Engineer: An arginine sits on one strand of this site, its charge beside a patch of greasy side chains. What protein is this?

Analyst: It is bacterial small ribosomal subunit protein uS5, and its partner is a 71-residue minibinder. Every structure and outcome here is computed, with nothing measured in a lab.

Engineer: The target sequence is: MTIKDDFEHFVVDLARVAKVTEGGKTLRIRAAVVIGDRQGNVGFGIGKGYDTAEAVRKAINEAKKNLIKVPIVNGTVPFEIKAKFKSAAVLIKPARPGKGLIAGSVIRSILYLAGYTDVSAKIIGVTKNSLVNALAGIRALEKLAKTYENKLKLKEQLAVKKKNDSNTSN

The starting binder is: GITPDDVFVAMMLMLREMAKKDPEIAELLKENEGVKTAREFIERNKDFFKKRGLDHLLPGFAEMVAKAERQ

Folding the sequences together gives this model.
């Protein structure tokens, strides 16, 4: 049985980049993409190629190497998180069931690809650069995932300590 | 700079991947085989995406097209 690739992608930014060679200048496409499976896995990647298709394909492959797993609790994030990247800042907050994704366009696409159904987010930085704002959003989700994991580990450690203390009492 | 054609290719690549899992998008691409620009595709089909909750995909491409046209 062949396992299908469930990742969708969204192109955040395209740019032409010049490379000077001995025979003159060569133009390449740089693509920045976000990928996600709508099941909590999301990734970001940049790829370069001589045409758009090559650049996008390479960006997707790079994003697959850097997946993060985010917590989805009843369609939303478990708590509020804020992150910065360069001049961009993003705030992500839980939302009630049925509210949908209330976010700026690039952040809304990231949240959609991650699999959230009800999240409120806003871009609180001053930049209009979609790539920089997307990276702030990815960083916010990384921070969310790490903070959530740490909270679970601390809860587990405290439960073990309580059990051990109970066992030693007379 | 990035041309409007580059943006159209990127948009079509995204939609073709979605079409593998969604017959309605596959049919949409068939119905729009003659469309040659991202601007025309977005204008013709924005209601399709809105009705399916996928309208969040379009503003980024529209902005990239507008930027490419100003250069």
């Amino acid at each position: 049985m062949t396992i299908k690739d469930d990742f969708e992608h969204f192109v955040v930014d395209l740019a032409r980049v010049a490379k000077v060679t001995e025979g003159g200048k060569t133009l390449r496409i740089r693509a920045a993409v976000v990928i996600g499976d709508r099941q909590g896995n999301v990734g970001f990647g940049i790829g370069k190629g001589y045409d758009t298709a090559e650049a996008v394909r390479k960006a997707i492959n790079e994003a697959k190497k850097n997946l993060i797993k985010v917590p989805i609790v009843n369609g939303t994030v478990p708590f509020e998180i804020k992150a910065k990247f360069k001049s961009a800042a993003v705030l992500i907050k839980p939302a009630r069931p049925g509210k949908g994704l209330i976010a700026g366009s690039v952040i809304r696409s990231i949240l959609y690809l991650a699999g959230y159904t009800d999240v409120s987010a806003k871009i609180i930085g001053v930049t209009k650069n979609s790539l920089v704002n997307a990276l702030a959003g990815i960083r916010a989700l990384e921070k969310l995932a790490k903070t959530y994991e740490n909270k679970l580990k601390l809860k587990e450690q405290l439960a073990v300590k309580k059990k051990n203390d109970s066992n030693t009492s007379n | 700079g990035i041309t409007p054609d580059d943006v159209f290719v990127a948009m079509m690549l995204m939609l073709r991947e979605m079409a593998k899992k969604d017959p309605e998008i596959a049919e949409l691409l068939k119905e729009n085989e003659g469309v040659k620009t991202a601007r025309e595709f977005i204008e013709r089909n924005k209601d399709f995406f809105k009705k399916r909750g996928l309208d969040h995909l379009l503003p980024g491409f529209a902005e990239m097209v507008a930027k490419a046209e100003r250069q």

How do they meet?

Analyst: That arginine, target R16, forms a salt bridge with binder D6. The binder's first helix lies against target H9 to V11 and T52 to V56, while its fourth reaches target R108, S109 and Y112. This design is our reference until a variant beats it.

Engineer: Up, down or flat: how does A10→E + L13→K affect binding?

Analyst: Sharply down, by prediction. Binder A10 trades target V11 for T52 and V56 as glutamate, and lysine loses most of L13's packing on target A53 and V56. The R16 salt bridge also goes. Charges probably suit this nonpolar patch poorly.

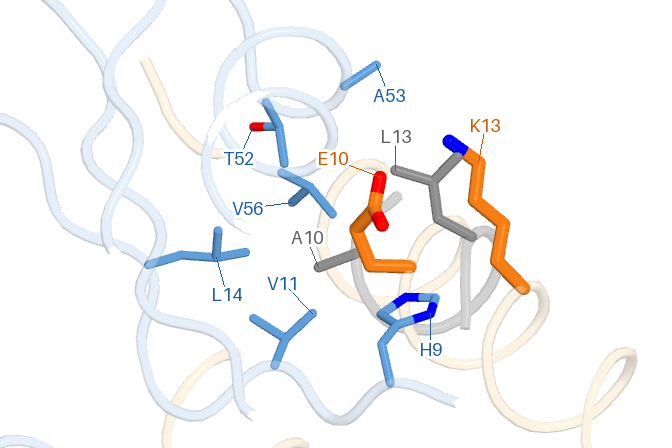
A10→E + L13→K near target V11, T52, A53 and V56, with old side chains gray, new ones orange and target residues blue. In every panel, a dashed line is a polar contact in that particular model; the text follows the consensus of the predictions, so the two can differ.

Engineer: True or false: V7→I + H56→F strengthens binding.

Analyst: True, predicted binding improves, and this becomes the reference. Binder position 7 only grazes target L14 either way. Phenylalanine keeps histidine's contacts with target R108, S109 and Y112, and its less polar ring may fit better, though neither substitution is isolated.

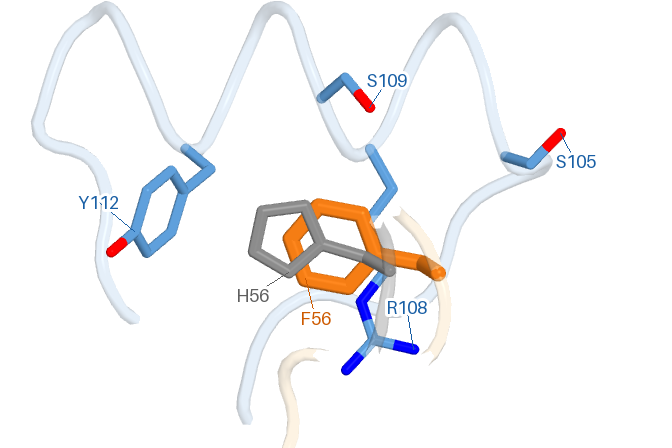
H56→F beside target R108, S109 and Y112.

Engineer: Does D6→F + L57→M give better affinity than the reference?

Analyst: No, far poorer predicted affinity. Binder F6 lies against target R16 and I29 but cannot replace aspartate's salt bridge. Methionine also gives up most of binder L57's contact with target F10, so either loss could matter.

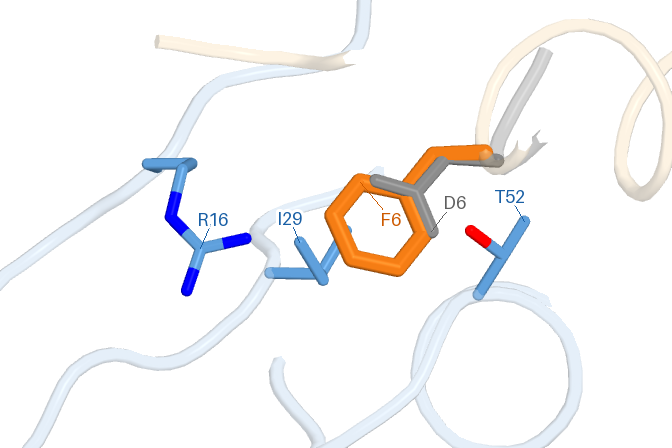
D6→F beside target R16, I29 and T52.

Engineer: Classify I2→Y + A10→V: affinity-enhancing, affinity-reducing or neutral?

Analyst: Strongly affinity-reducing in the prediction, with no reliable placement for the binder. In the reference, binder I2 nestles among target L14, A15, R16 and I29, and A10 skims target V11, L14 and T52. Both replacements are bulkier, so crowding is plausible.

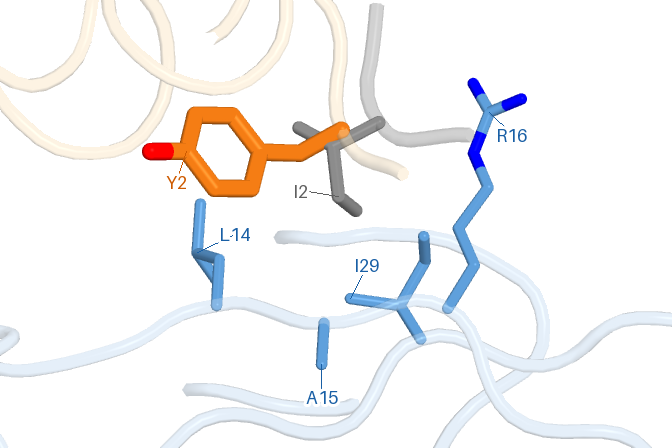
I2→Y beside target L14, A15, R16 and I29.

Engineer: True or false: D6→E + L57→G would cost some binding.

Analyst: True, predicted binding weakens. Glutamate preserves the salt bridge to target R16, and binder D55 gains one to target R108. Glycine, however, abandons L57's packing on target F10 and tends to destabilize helices, making it the likelier cause.

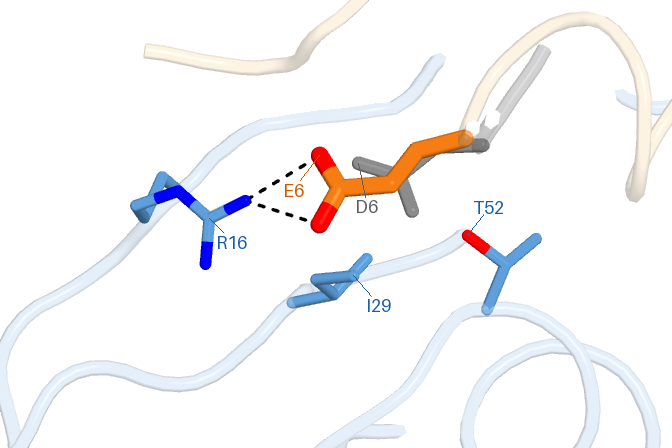
D6→E beside target R16, I29 and T52.

Engineer: Up, down or flat for I7→F + F56→M?

Analyst: Far down, as modelled. Binder position 7 remains marginal to the interface, while methionine keeps target R108 and Y112 but loses S109. Binder M18 and F61 also lose target E8 and V11, respectively, suggesting a wider disturbance.

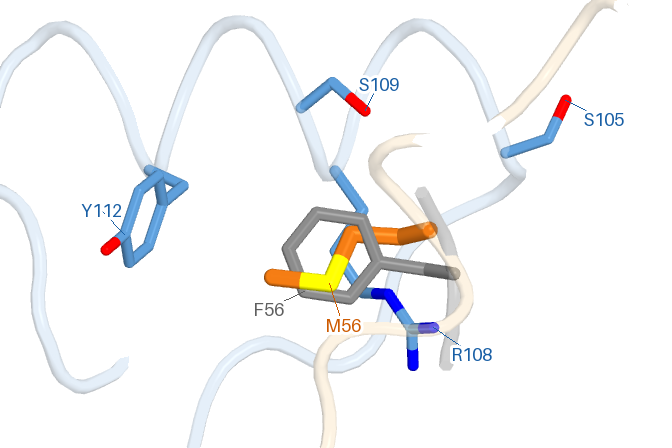
F56→M beside target R108, S109 and Y112.

Engineer: True or false: I2→Y + L57→G strengthens binding.

Analyst: False; predicted binding is much weaker. These substitutions alter the binder's contacts around target I29 and F10, but the resulting complex is too uncertain to show what replaces them.

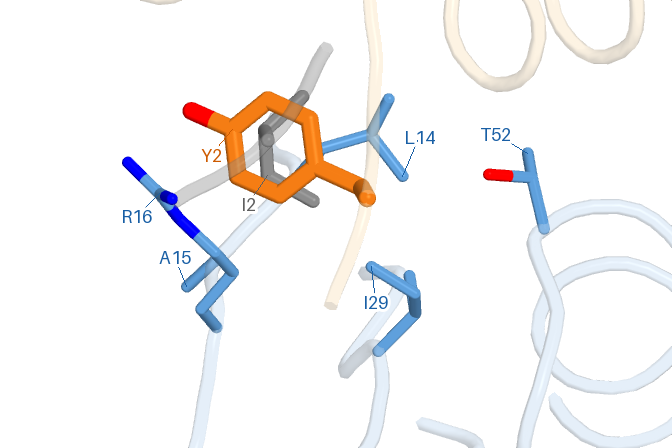
I2→Y near target L14, A15, R16, I29 and T52.

Engineer: Does I2→Y + D6→E beat the reference's affinity?

Analyst: No, expected affinity is far poorer, again without a trustworthy arrangement. D6→E and L57→G together left the binder docked, whereas either with I2→Y does not. That points to tyrosine, perhaps too large for the niche between target L14 and I29.

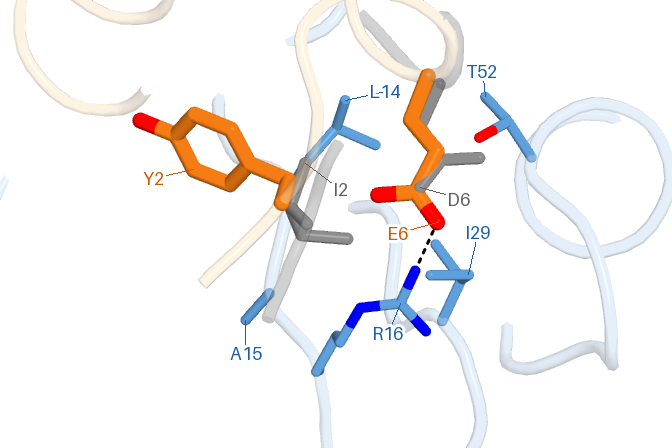
I2→Y + D6→E near target L14, R16, I29 and T52.

Engineer: How would you classify D6→S + M14→V?

Analyst: Heavily affinity-reducing, by prediction. Serine retains the hydrogen bond to target T52 but loses the R16 salt bridge. Valine still touches target H9 and F10, as methionine did. The missing charge is a likely cause, though valine is also a poorer helix former.

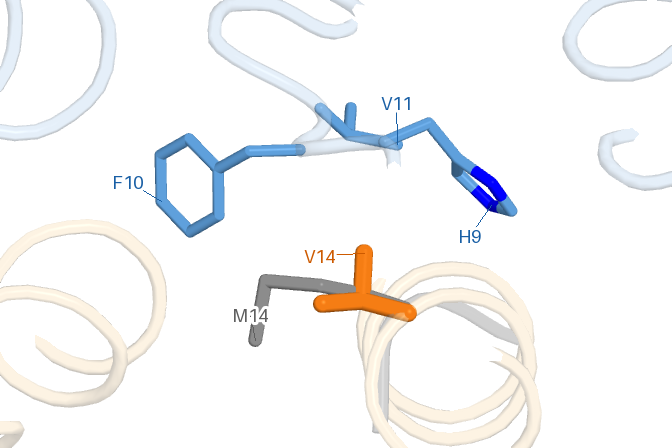
M14→V beside target H9, F10 and V11.

Engineer: True or false: M18→N + F56→L would cost some binding.

Analyst: True, some computed binding is lost. Asparagine keeps methionine's contact with target E8 and adds a hydrogen bond to the target's H9 backbone. Leucine touches the same residues as phenylalanine. The contacts don't explain this drop.

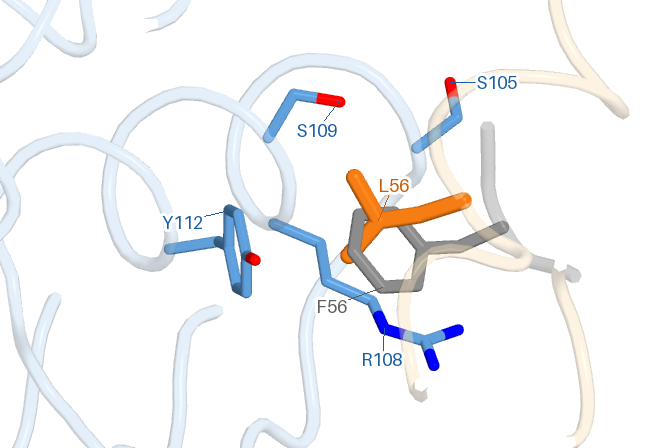
F56→L beside target R108, S109 and Y112.

Engineer: Up, down or flat with L13→K + G53→D?

Analyst: Steeply down in the prediction. Lysine touches target H9 and V56 but loses leucine's contact with A53. Binder position 53, formerly just brushing target R108, now hydrogen-bonds to it through the backbone. Both L13→K variants fare badly, suggesting this spot prefers a hydrophobic residue.

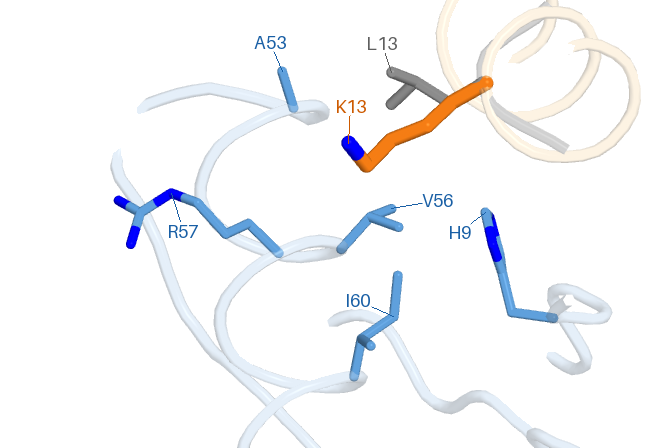
L13→K near target H9, A53, V56 and R57.

Engineer: True or false: G1→A + L54→R strengthens binding.

Analyst: False; modelled binding falls a long way. Alanine keeps glycine's backbone hydrogen bond to target R16. Arginine swaps leucine's packing on target Y112 for a hydrogen bond and forms a salt bridge with target E8, which binder M18 no longer touches. The polar gains may not repay the lost packing.

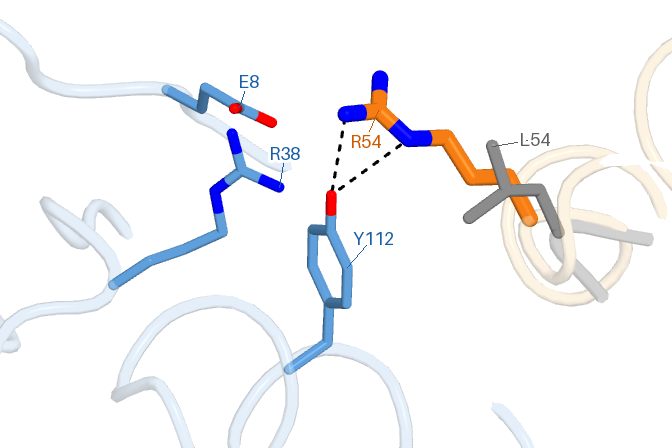
L54→R near target E8, R38 and Y112.

Engineer: Does E17→R + F56→S improve on the reference's affinity?

Analyst: No, predicted affinity is poorer. Binder E17 only skimmed target F7 to H9; arginine bonds to target D5 and the F7 backbone but approaches the like charge of target K64. Serine keeps only target R108, and losing the ring's cover over S109 and Y112 probably hurts.

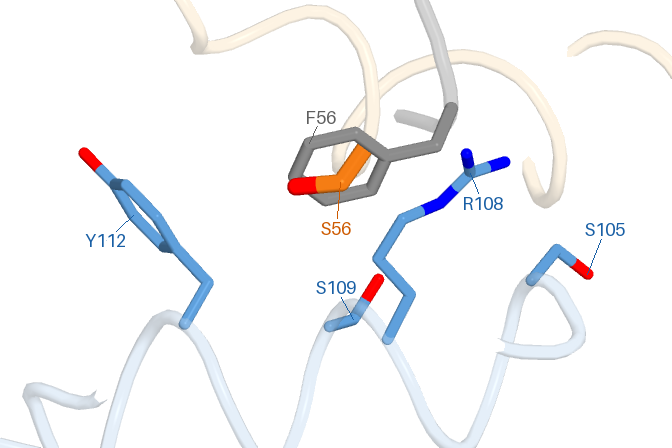
F56→S beside target R108, S109 and Y112.

Engineer: Classify E17→S + F61→Y.

Analyst: Affinity-enhancing by prediction, so it becomes the reference. Serine turns glutamate's glancing contact into a hydrogen bond with the target's H9 backbone. Tyrosine keeps phenylalanine's packing on target V11, adds F10 and hydrogen-bonds to the V11 backbone. Both plausibly help by satisfying exposed backbone groups along this strand.

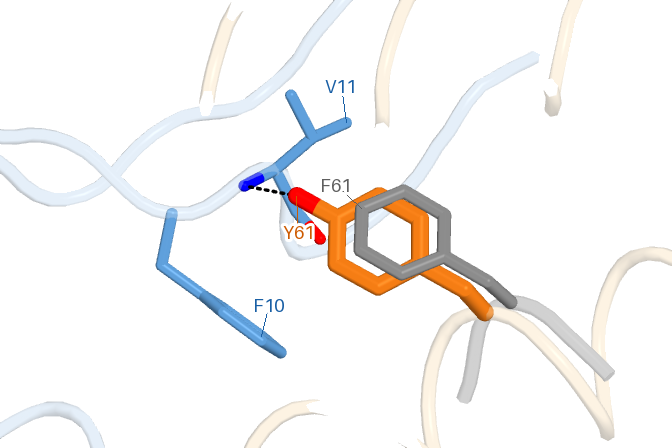
F61→Y beside target F10 and V11.

Engineer: True or false: G1→S + G60→N would cost some binding.

Analyst: False; it gains predicted binding and is the new reference. Binder position 1 keeps its backbone bond to target R16. Binder G60 had no consistent contact, whereas asparagine rests against target F10 and V106 and hydrogen-bonds to target S130 and the V11 and V12 backbone. That makes N60 the likelier contributor.

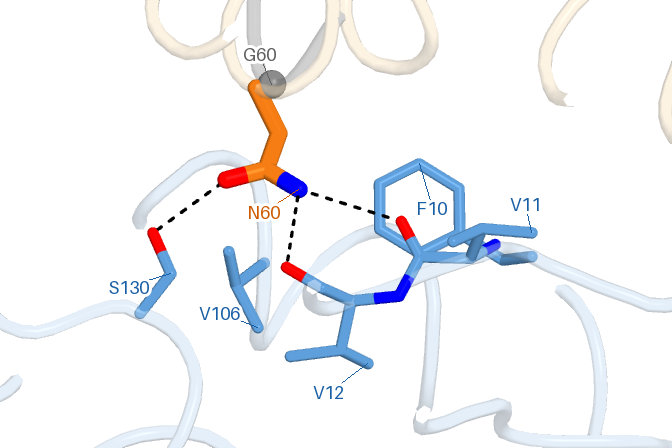
G60→N among target F10, V11, V12, V106 and S130.

Engineer: Up, down or flat for F56→W + Y61→F?

Analyst: Down, as computed. Tryptophan keeps phenylalanine's contacts with target R108, S109 and Y112. Removing binder Y61's hydroxyl loses the bond to the target's V11 backbone, and its F10 contact goes too. This supports a role for tyrosine, although tryptophan's bulk could contribute.

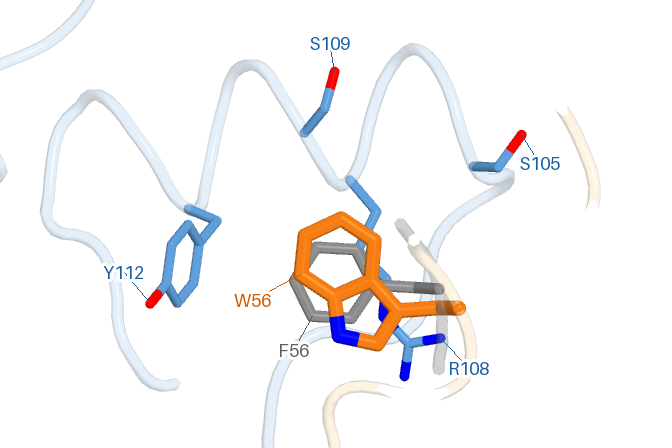
F56→W beside target R108, S109 and Y112.

Engineer: Which design is best overall?

Analyst: The one carrying G1→S + V7→I + E17→S + H56→F + G60→N + F61→Y. Its predicted binding is far better than the start's, with a confidently modelled interface.

Its sequence is: SITPDDIFVAMMLMLRSMAKKDPEIAELLKENEGVKTAREFIERNKDFFKKRGLDFLLPNYAEMVAKAERQ

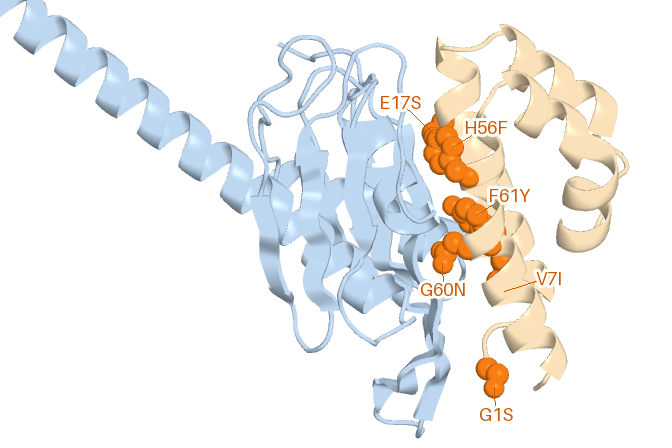
The final complex, with the target pale blue, the binder pale orange and side chains that differ from the start as orange spheres.

Engineer: So what does this target want from a binder?

Analyst: The predictions favor a compact hydrophobic residue at binder position 2 and an acid at 6, both beside target R16. They favor leucine at 13 against target A53 and V56, leucines at 54 and 57 against target Y112 and F10, and phenylalanine at 56 over target R108, S109 and Y112. Along the target's H9 to V12 strand, they favor neutral side chains that hydrogen-bond to backbone: binder S17, N60 and Y61.

They argue against tyrosine at binder position 2, losing the charge at 6, glycine at 57, and charges at 10, 13 or 54. Because every variant pairs its substitutions, each single-position preference remains an inference.